# Substitutions in a minibinder against Bsr6466

The target is the Bsr6466 protein from Nitrobacteraceae.

Target sequence: MGDVVADSKVDFGARAALYKWPSLANQRRPDRESYQVSEGTLDECISAFMDKPAATRHLYEIRTAAQPPLVTDILSPEHVIELSRLREFL

Starting binder: MAEREISSRETRRIFRKYFREADREVRRIFRRNRRITEEGKEALKELLMSILQRAMEKAEREIGNDPSAQNLLNIMAMRPYYKVLKEVKRLN

Co-folded model of the target and the binder:
Amino acid sequence: MGDVVADSKVDFGARAALYKWPSLANQRRPDRESYQVSEGTLDECISAFMDKPAATRHLYEIRTAAQPPLVTDILSPEHVIELSRLREFL
Amino acid sequence: MAEREISSRETRRIFRKYFREADREVRRIFRRNRRITEEGKEALKELLMSILQRAMEKAEREIGNDPSAQNLLNIMAMRPYYKVLKEVKRLN
Repeated sequence: MGDVVADSKVDFGARAALYKWPSLANQRRPDRESYQVSEGTLDECISAFMDKPAATRHLYEIRTAAQPPLVTDILSPEHVIELSRLREFL
Repeated sequence: MAEREISSRETRRIFRKYFREADREVRRIFRRNRRITEEGKEALKELLMSILQRAMEKAEREIGNDPSAQNLLNIMAMRPYYKVLKEVKRLN
């Protein structure tokens, strides 16, 4: 487990898309689906996500092909934030 | 079978709890190994990674059956792993 994580790499050049949840009073609407607002590389989508005001980031997610063990096909705001931190560290 | 959904804040607290302790031990070991052979570097790397792996296992156990939190923990743990690898590489 730790050895796999230590050897893991994230391909930030993989295709990805930034999605947004429709909102009401700055909360996700549970009766609606998220919709694509842009696409590009995972790197570009993470940057676009981080460019959003912090107060609204919870309305977004990134979709991409999974890259186990670090990247799932749907990345929640918290996962995107941690991937952004990892990207900066590398 | 009930799944516990822990917040990202709680996940980060659990991560910091175990990895802060591990980091103190890693720092101590680095201070004692400023000069080392190339063969010694490999052994040092294995020792330091085992310390981080033990911290990871403790964090994983406390988080339990929460796939989203486990994935978030995986991402958080990459930085201490890479930091150790970089620091060992820089020892001459």

All structures and binding outcomes described here are computed predictions, not measurements.

## I75S

I75, on binder helix 3, lies against target L70, H79, E82 and L83. Introduced into the binder, I75S gives a predicted affinity that is severely compromised. The mutant cannot be placed reliably on the target. Serine is probably too small and polar to cover the target's leucines, and the starting design remains the running best.

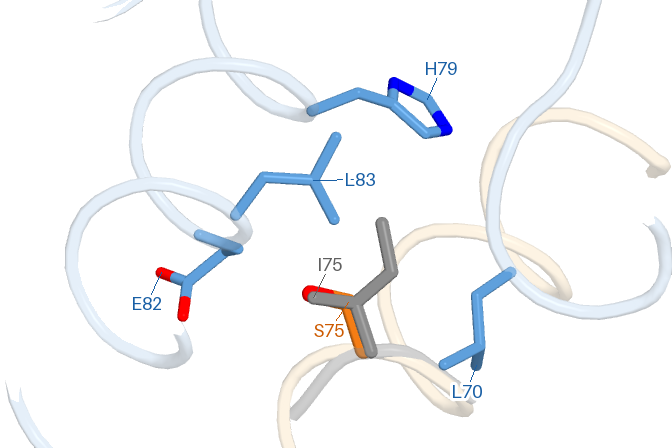
I75S laid onto the earlier design's pose, with the old side chain gray, the new one orange, and target L70, H79, E82 and L83 blue. Only one of the repeated predictions is pictured each time, with dashes for its possible hydrogen bonds; the text goes by what most predictions agree on, which may be fewer bonds.

## R12Y+N71A

Binder R12, on helix 1, forms a salt bridge with target E82 but sits near the like charge of target R85. N71, on helix 3, hydrogen-bonds to target H79 and the backbone of P69 and L70. With R12Y+N71A, the binder is predicted to hold the target more tightly and becomes the running best.

Y12 rests against target E82 and hydrogen-bonds to it, A71 only grazes the target, and binder S68 gains a side-chain hydrogen bond to target H79. Relief of charge repulsion or a better fit near H79 may explain the gain, but neither substitution is tested alone.

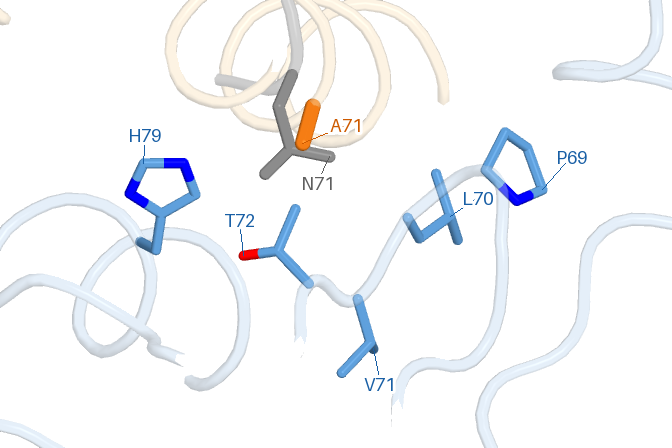
N71A beside target P69, L70, V71, T72 and H79.

## A71S+M78L

On helix 3, A71 skims target P69, L70, T72 and H79, while M78 nestles against target S8, L70 and L86. A71S+M78L is expected to impair binding greatly and is dropped.

S71 hydrogen-bonds to target H79 and the L70 backbone, L78 meets target V5, A6, L70 and L86, and binder S68 loses its side-chain bond to H79. Either a competing polar group at 71 or a branched side chain at 78 could be responsible.

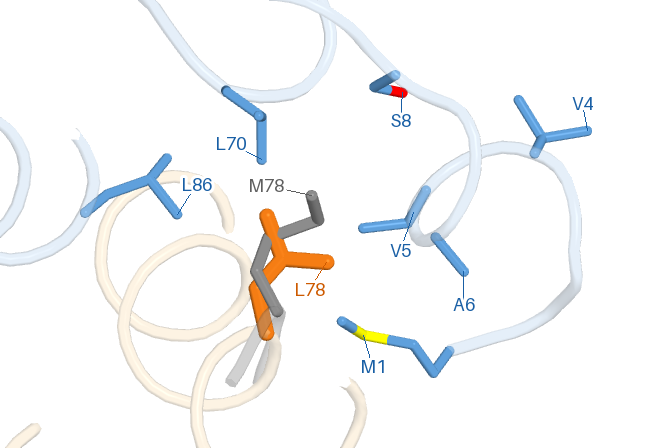
M78L among target V5, A6, S8, L70 and L86.

## M78H

Binder M78, in contact with target S8, L70 and L86, now changes alone. M78H gives a computed affinity far below that of the running best. No dependable bound arrangement emerges. A rigid, polar ring probably suits this largely nonpolar patch less well than flexible methionine.

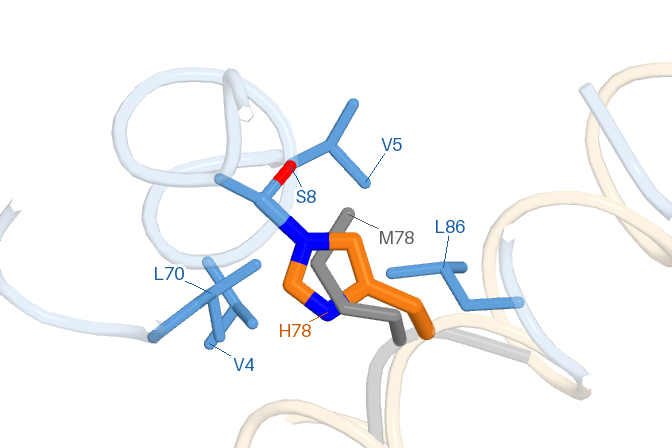
M78H with target V4, V5, S8, L70 and L86.

## S68N

S68, near the start of helix 3, makes both backbone and side-chain hydrogen bonds with target H79. With S68N, the binder is predicted to hold the target much more loosely. N68 keeps only the backbone bond, and binder I75 loses contact with target L86. The longer amide probably cannot reproduce the geometry of the serine hydroxyl.

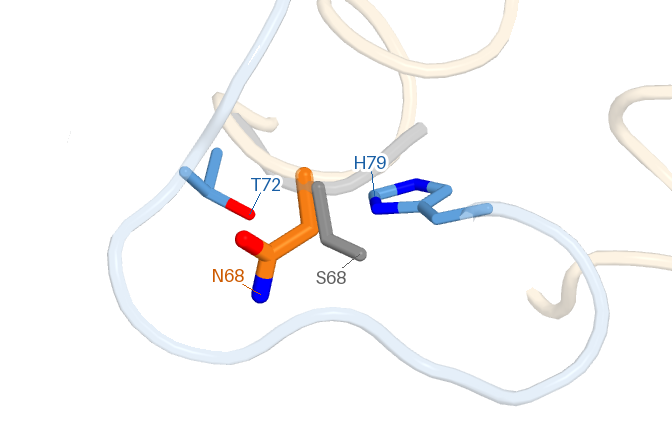
S68N next to target T72 and H79.

## N74A

N74, on helix 3, hydrogen-bonds to the backbone of target P69. N74A is expected to improve binding and is carried forward.

A74 only brushes target P69 and L70, and binder Y12 gains contact with target E78. Alanine favors a helix, and the lost hydrogen bond may not have repaid the cost of stripping water from the amide.

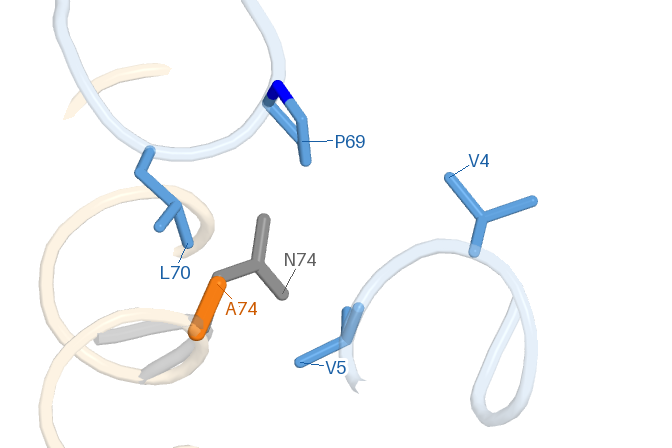
N74A near target V4, V5, P69 and L70.

## M76Q

M76, on helix 3, leans on target E82. Introducing M76Q leaves the predicted affinity badly compromised. The mutant's position on the target is uncertain. Although E82 is charged, the nonpolar stem of its side chain may be better served by methionine than by an amide.

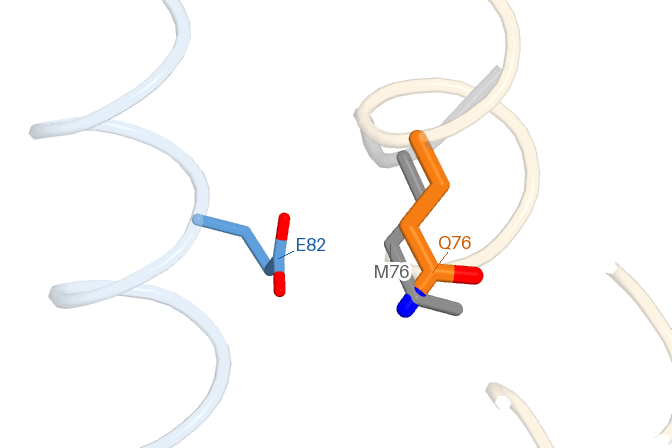
M76Q beside target E82.

## P67I

P67, at the start of helix 3, makes only glancing contact with target T72. The P67I mutant is modelled as binding far more loosely.

I67 touches T72 just as lightly, but neighboring binder S68 loses its side-chain bond to target H79. Proline may shape the first turn of the helix and so position that serine.

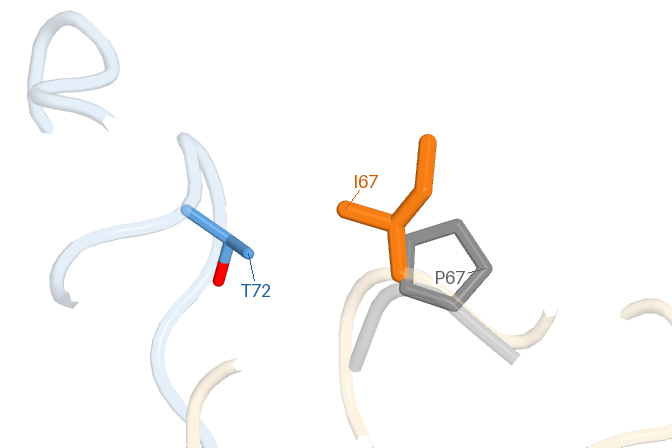
P67I near target T72.

## I75W

In the running best, I75 sits among target L70, E82, L83 and L86. I75W is predicted to impair binding severely. No reliable complex forms in the model, probably because the indole is too bulky. Together with I75S, this suggests that the site selects for size as well as hydrophobicity.

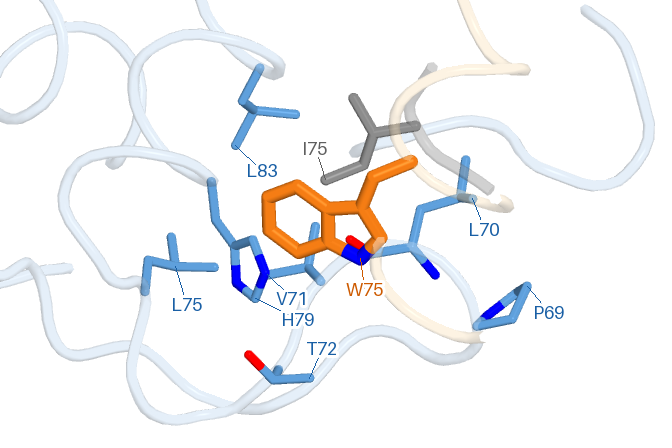
I75W with target residues including L70, L75, H79 and L83.

## S68H

Binder S68 still has its backbone and side-chain bonds to target H79. Placed in the binder, S68H gives a much weaker computed affinity.

H68 keeps the backbone bond, but its ring rests on target T72 and hydrogen-bonds there. As with S68N, the side-chain bond to H79 disappears and binder I75 leaves target L86, so the new partner appears to be a poor exchange.

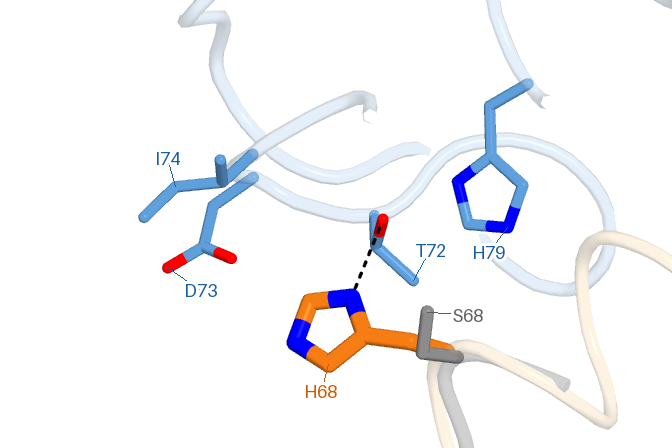
S68H beside target T72, D73, I74 and H79.

## M78E

Binder M78 at this stage touches target V5, A6, L70 and L86. With M78E, the binder is expected to hold the target far more loosely. The model offers no trustworthy placement. Burying a carboxylate among these nonpolar side chains is the likely cost.

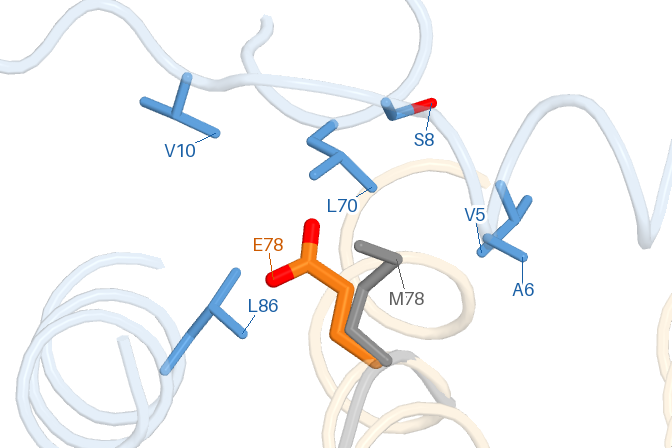
M78E laid onto the earlier design's pose, with target V5, A6, S8, V10, L70 and L86.

## Q53Y

Q53, on helix 2, hydrogen-bonds to the backbone of target G2. Q53Y is predicted to improve binding and joins the running best.

Y53 lies against target M1 and V4. Binder R79 also gains contact with target R85 and L86, and binder Y82 with target V5. The aromatic ring probably offers the target's nonpolar N-terminal side chains a broader surface than glutamine does.

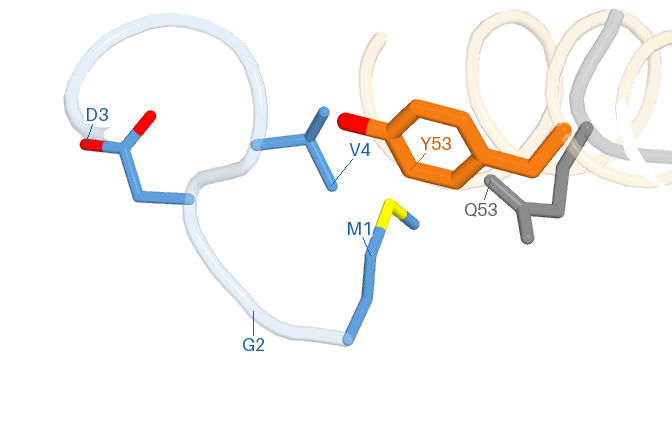
Q53Y with target M1, G2, D3 and V4.

## M78N+K86R

Binder M78 contacts target V5, S8, L70 and L86, while K86, late in helix 3, hydrogen-bonds to the backbone of target F89. Introduced together, M78N+K86R give a sharply reduced predicted affinity.

R86 keeps the bond and adds contact with F89, but N78 reaches only L70 and L86. Binder Y53 loses target M1 and V4, and binder S68 loses its side-chain bond. The short, polar asparagine is the likelier cause, though this mutant cannot separate the substitutions.

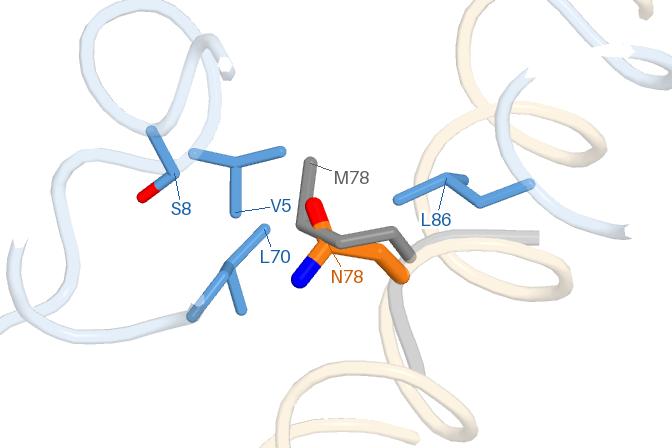
M78N among target V5, S8, L70 and L86.

## M49Q+P80Y

M49, on helix 2, rests against target M1, whereas P80, on helix 3, has no lasting target contact. The M49Q+P80Y mutant is computed to bind much more loosely.

Q49 merely grazes target D3, and Y80 finds no stable partner. Binder S68 loses its side-chain bond, binder L85 its contact with target V5, and binder K86 its bond to target F89. Lost nonpolar contact at 49, a reshaped helix 3, or both could account for this.

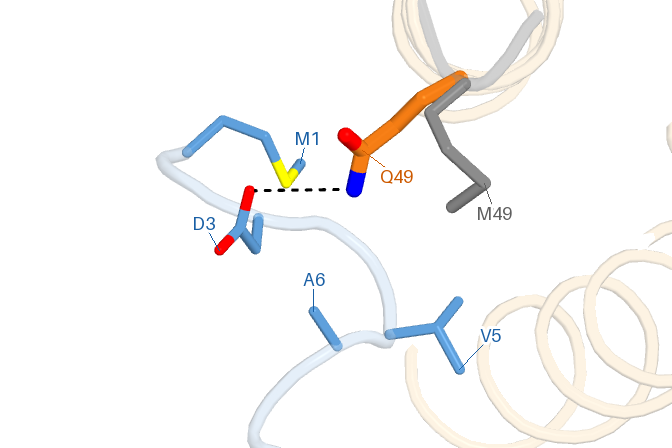
M49Q near target M1, D3, V5 and A6.

## V84A

V84, on helix 3, makes no consistent contact with the target. V84A is expected to impair binding.

A84 also stays off the target, yet binder Y53 loses target M1 and V4, and binder R79 loses its packing against target R85. The effect seems indirect, perhaps through looser packing within the binder.

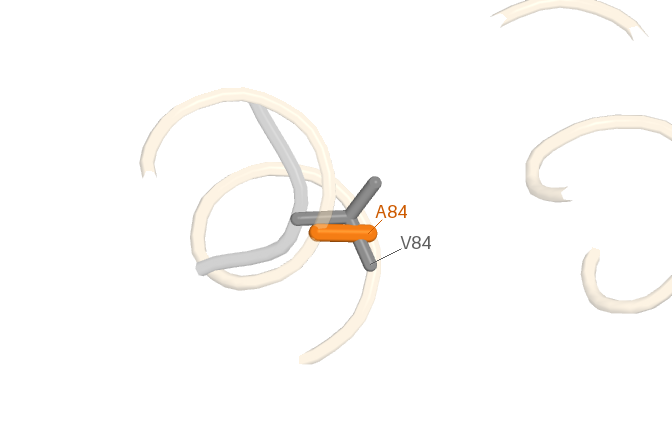
V84A, with no target residue close enough to draw.

## D23L

D23, on helix 1, has no persistent partner on the target. Introduced into the binder, D23L gives a predicted affinity that is roughly conserved. L23 likewise stays clear of the interface, which probably explains the tolerance. The substitution is not carried forward.

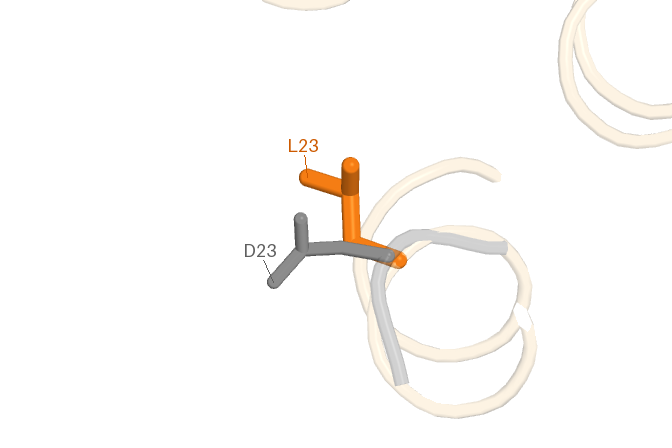
D23L, with no target residue near enough to show.

## M56L

M56, on helix 2, does not regularly touch the target. With M56L, the binder is predicted to hold the target far more loosely.

L56 reaches target V5, but binder Y53 shifts from target M1 and V4 to G2, and binder M78 loses target S8. The branched side chain may displace neighbors whose contacts are worth more than its own.

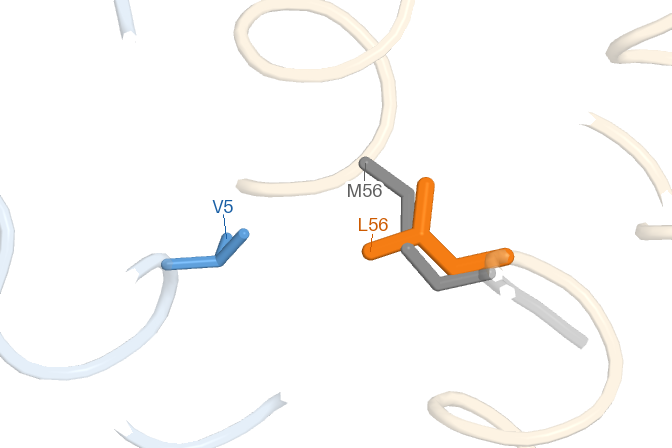
M56L beside target V5.

## D23L+M78N

Binder D23 lies off the interface, while M78 meets target V5, S8, L70 and L86. D23L+M78N is expected to impair binding and is not kept.

L23 gains no stable contact, and N78 retains only target L86. Binder Y53 and L85 lose target V4 and V5, respectively. Because D23L alone is about neutral, the loss probably comes from asparagine covering less of the nonpolar patch.

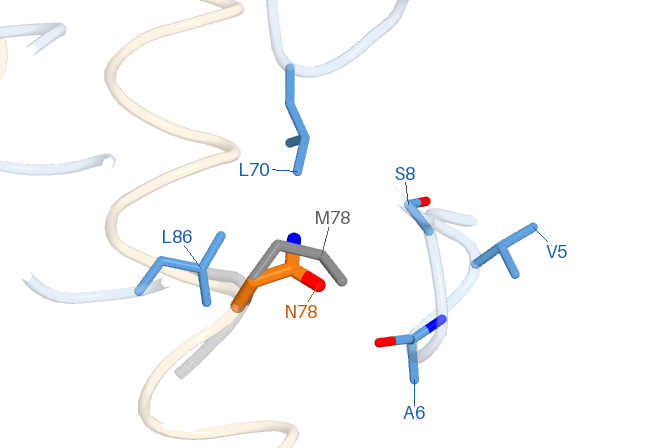
M78N with target V5, A6, S8, L70 and L86.

## R12Y+Q53Y+N71A+N74A

The best design overall carries R12Y+Q53Y+N71A+N74A. It is predicted to bind far better than the starting binder, and its interface is modelled with confidence.

Final binder: MAEREISSRETYRIFRKYFREADREVRRIFRRNRRITEEGKEALKELLMSILYRAMEKAEREIGNDPSAQALLAIMAMRPYYKVLKEVKRLN

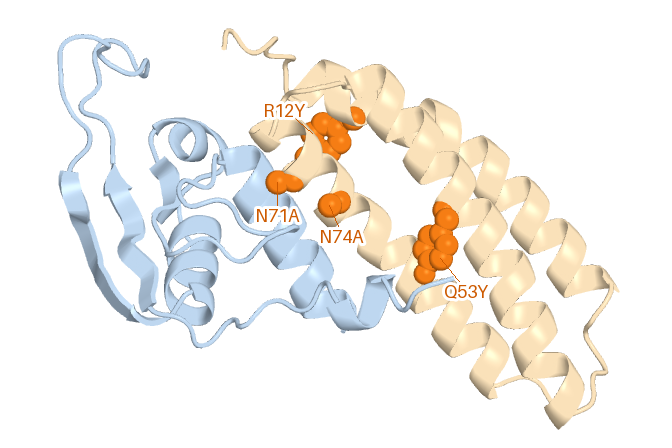
The whole final complex, with the target pale blue, the binder pale orange and the side chains of R12Y, Q53Y, N71A and N74A as orange spheres.

## What the predictions favor against Bsr6466

The predictions favor a closely fitted nonpolar face on binder helix 3, covering target V5, L70, L83 and L86. Isoleucine is preferred at binder position 75, and methionine at 78 and at 76, beside target E82. Binder L72, R79, Y81, Y82, K83, L85 and K86 extend this face from target E78 to F89 and L90, although none is tested alone.

Near the target loop around L70, they favor small binder side chains: serine at 68 to bond with target H79, and alanine at 74. At the target's N-terminus, they favor tyrosine over glutamine at binder position 53. Binder Y12, facing target E82, and A71 are supported only as a pair.

They argue against polar or charged replacements at binder positions 75, 76 and 78, a bulky ring at 75, and larger side chains at 68. They also favor keeping binder M56, P67 and V84, which hardly touch the target but appear to position residues that do.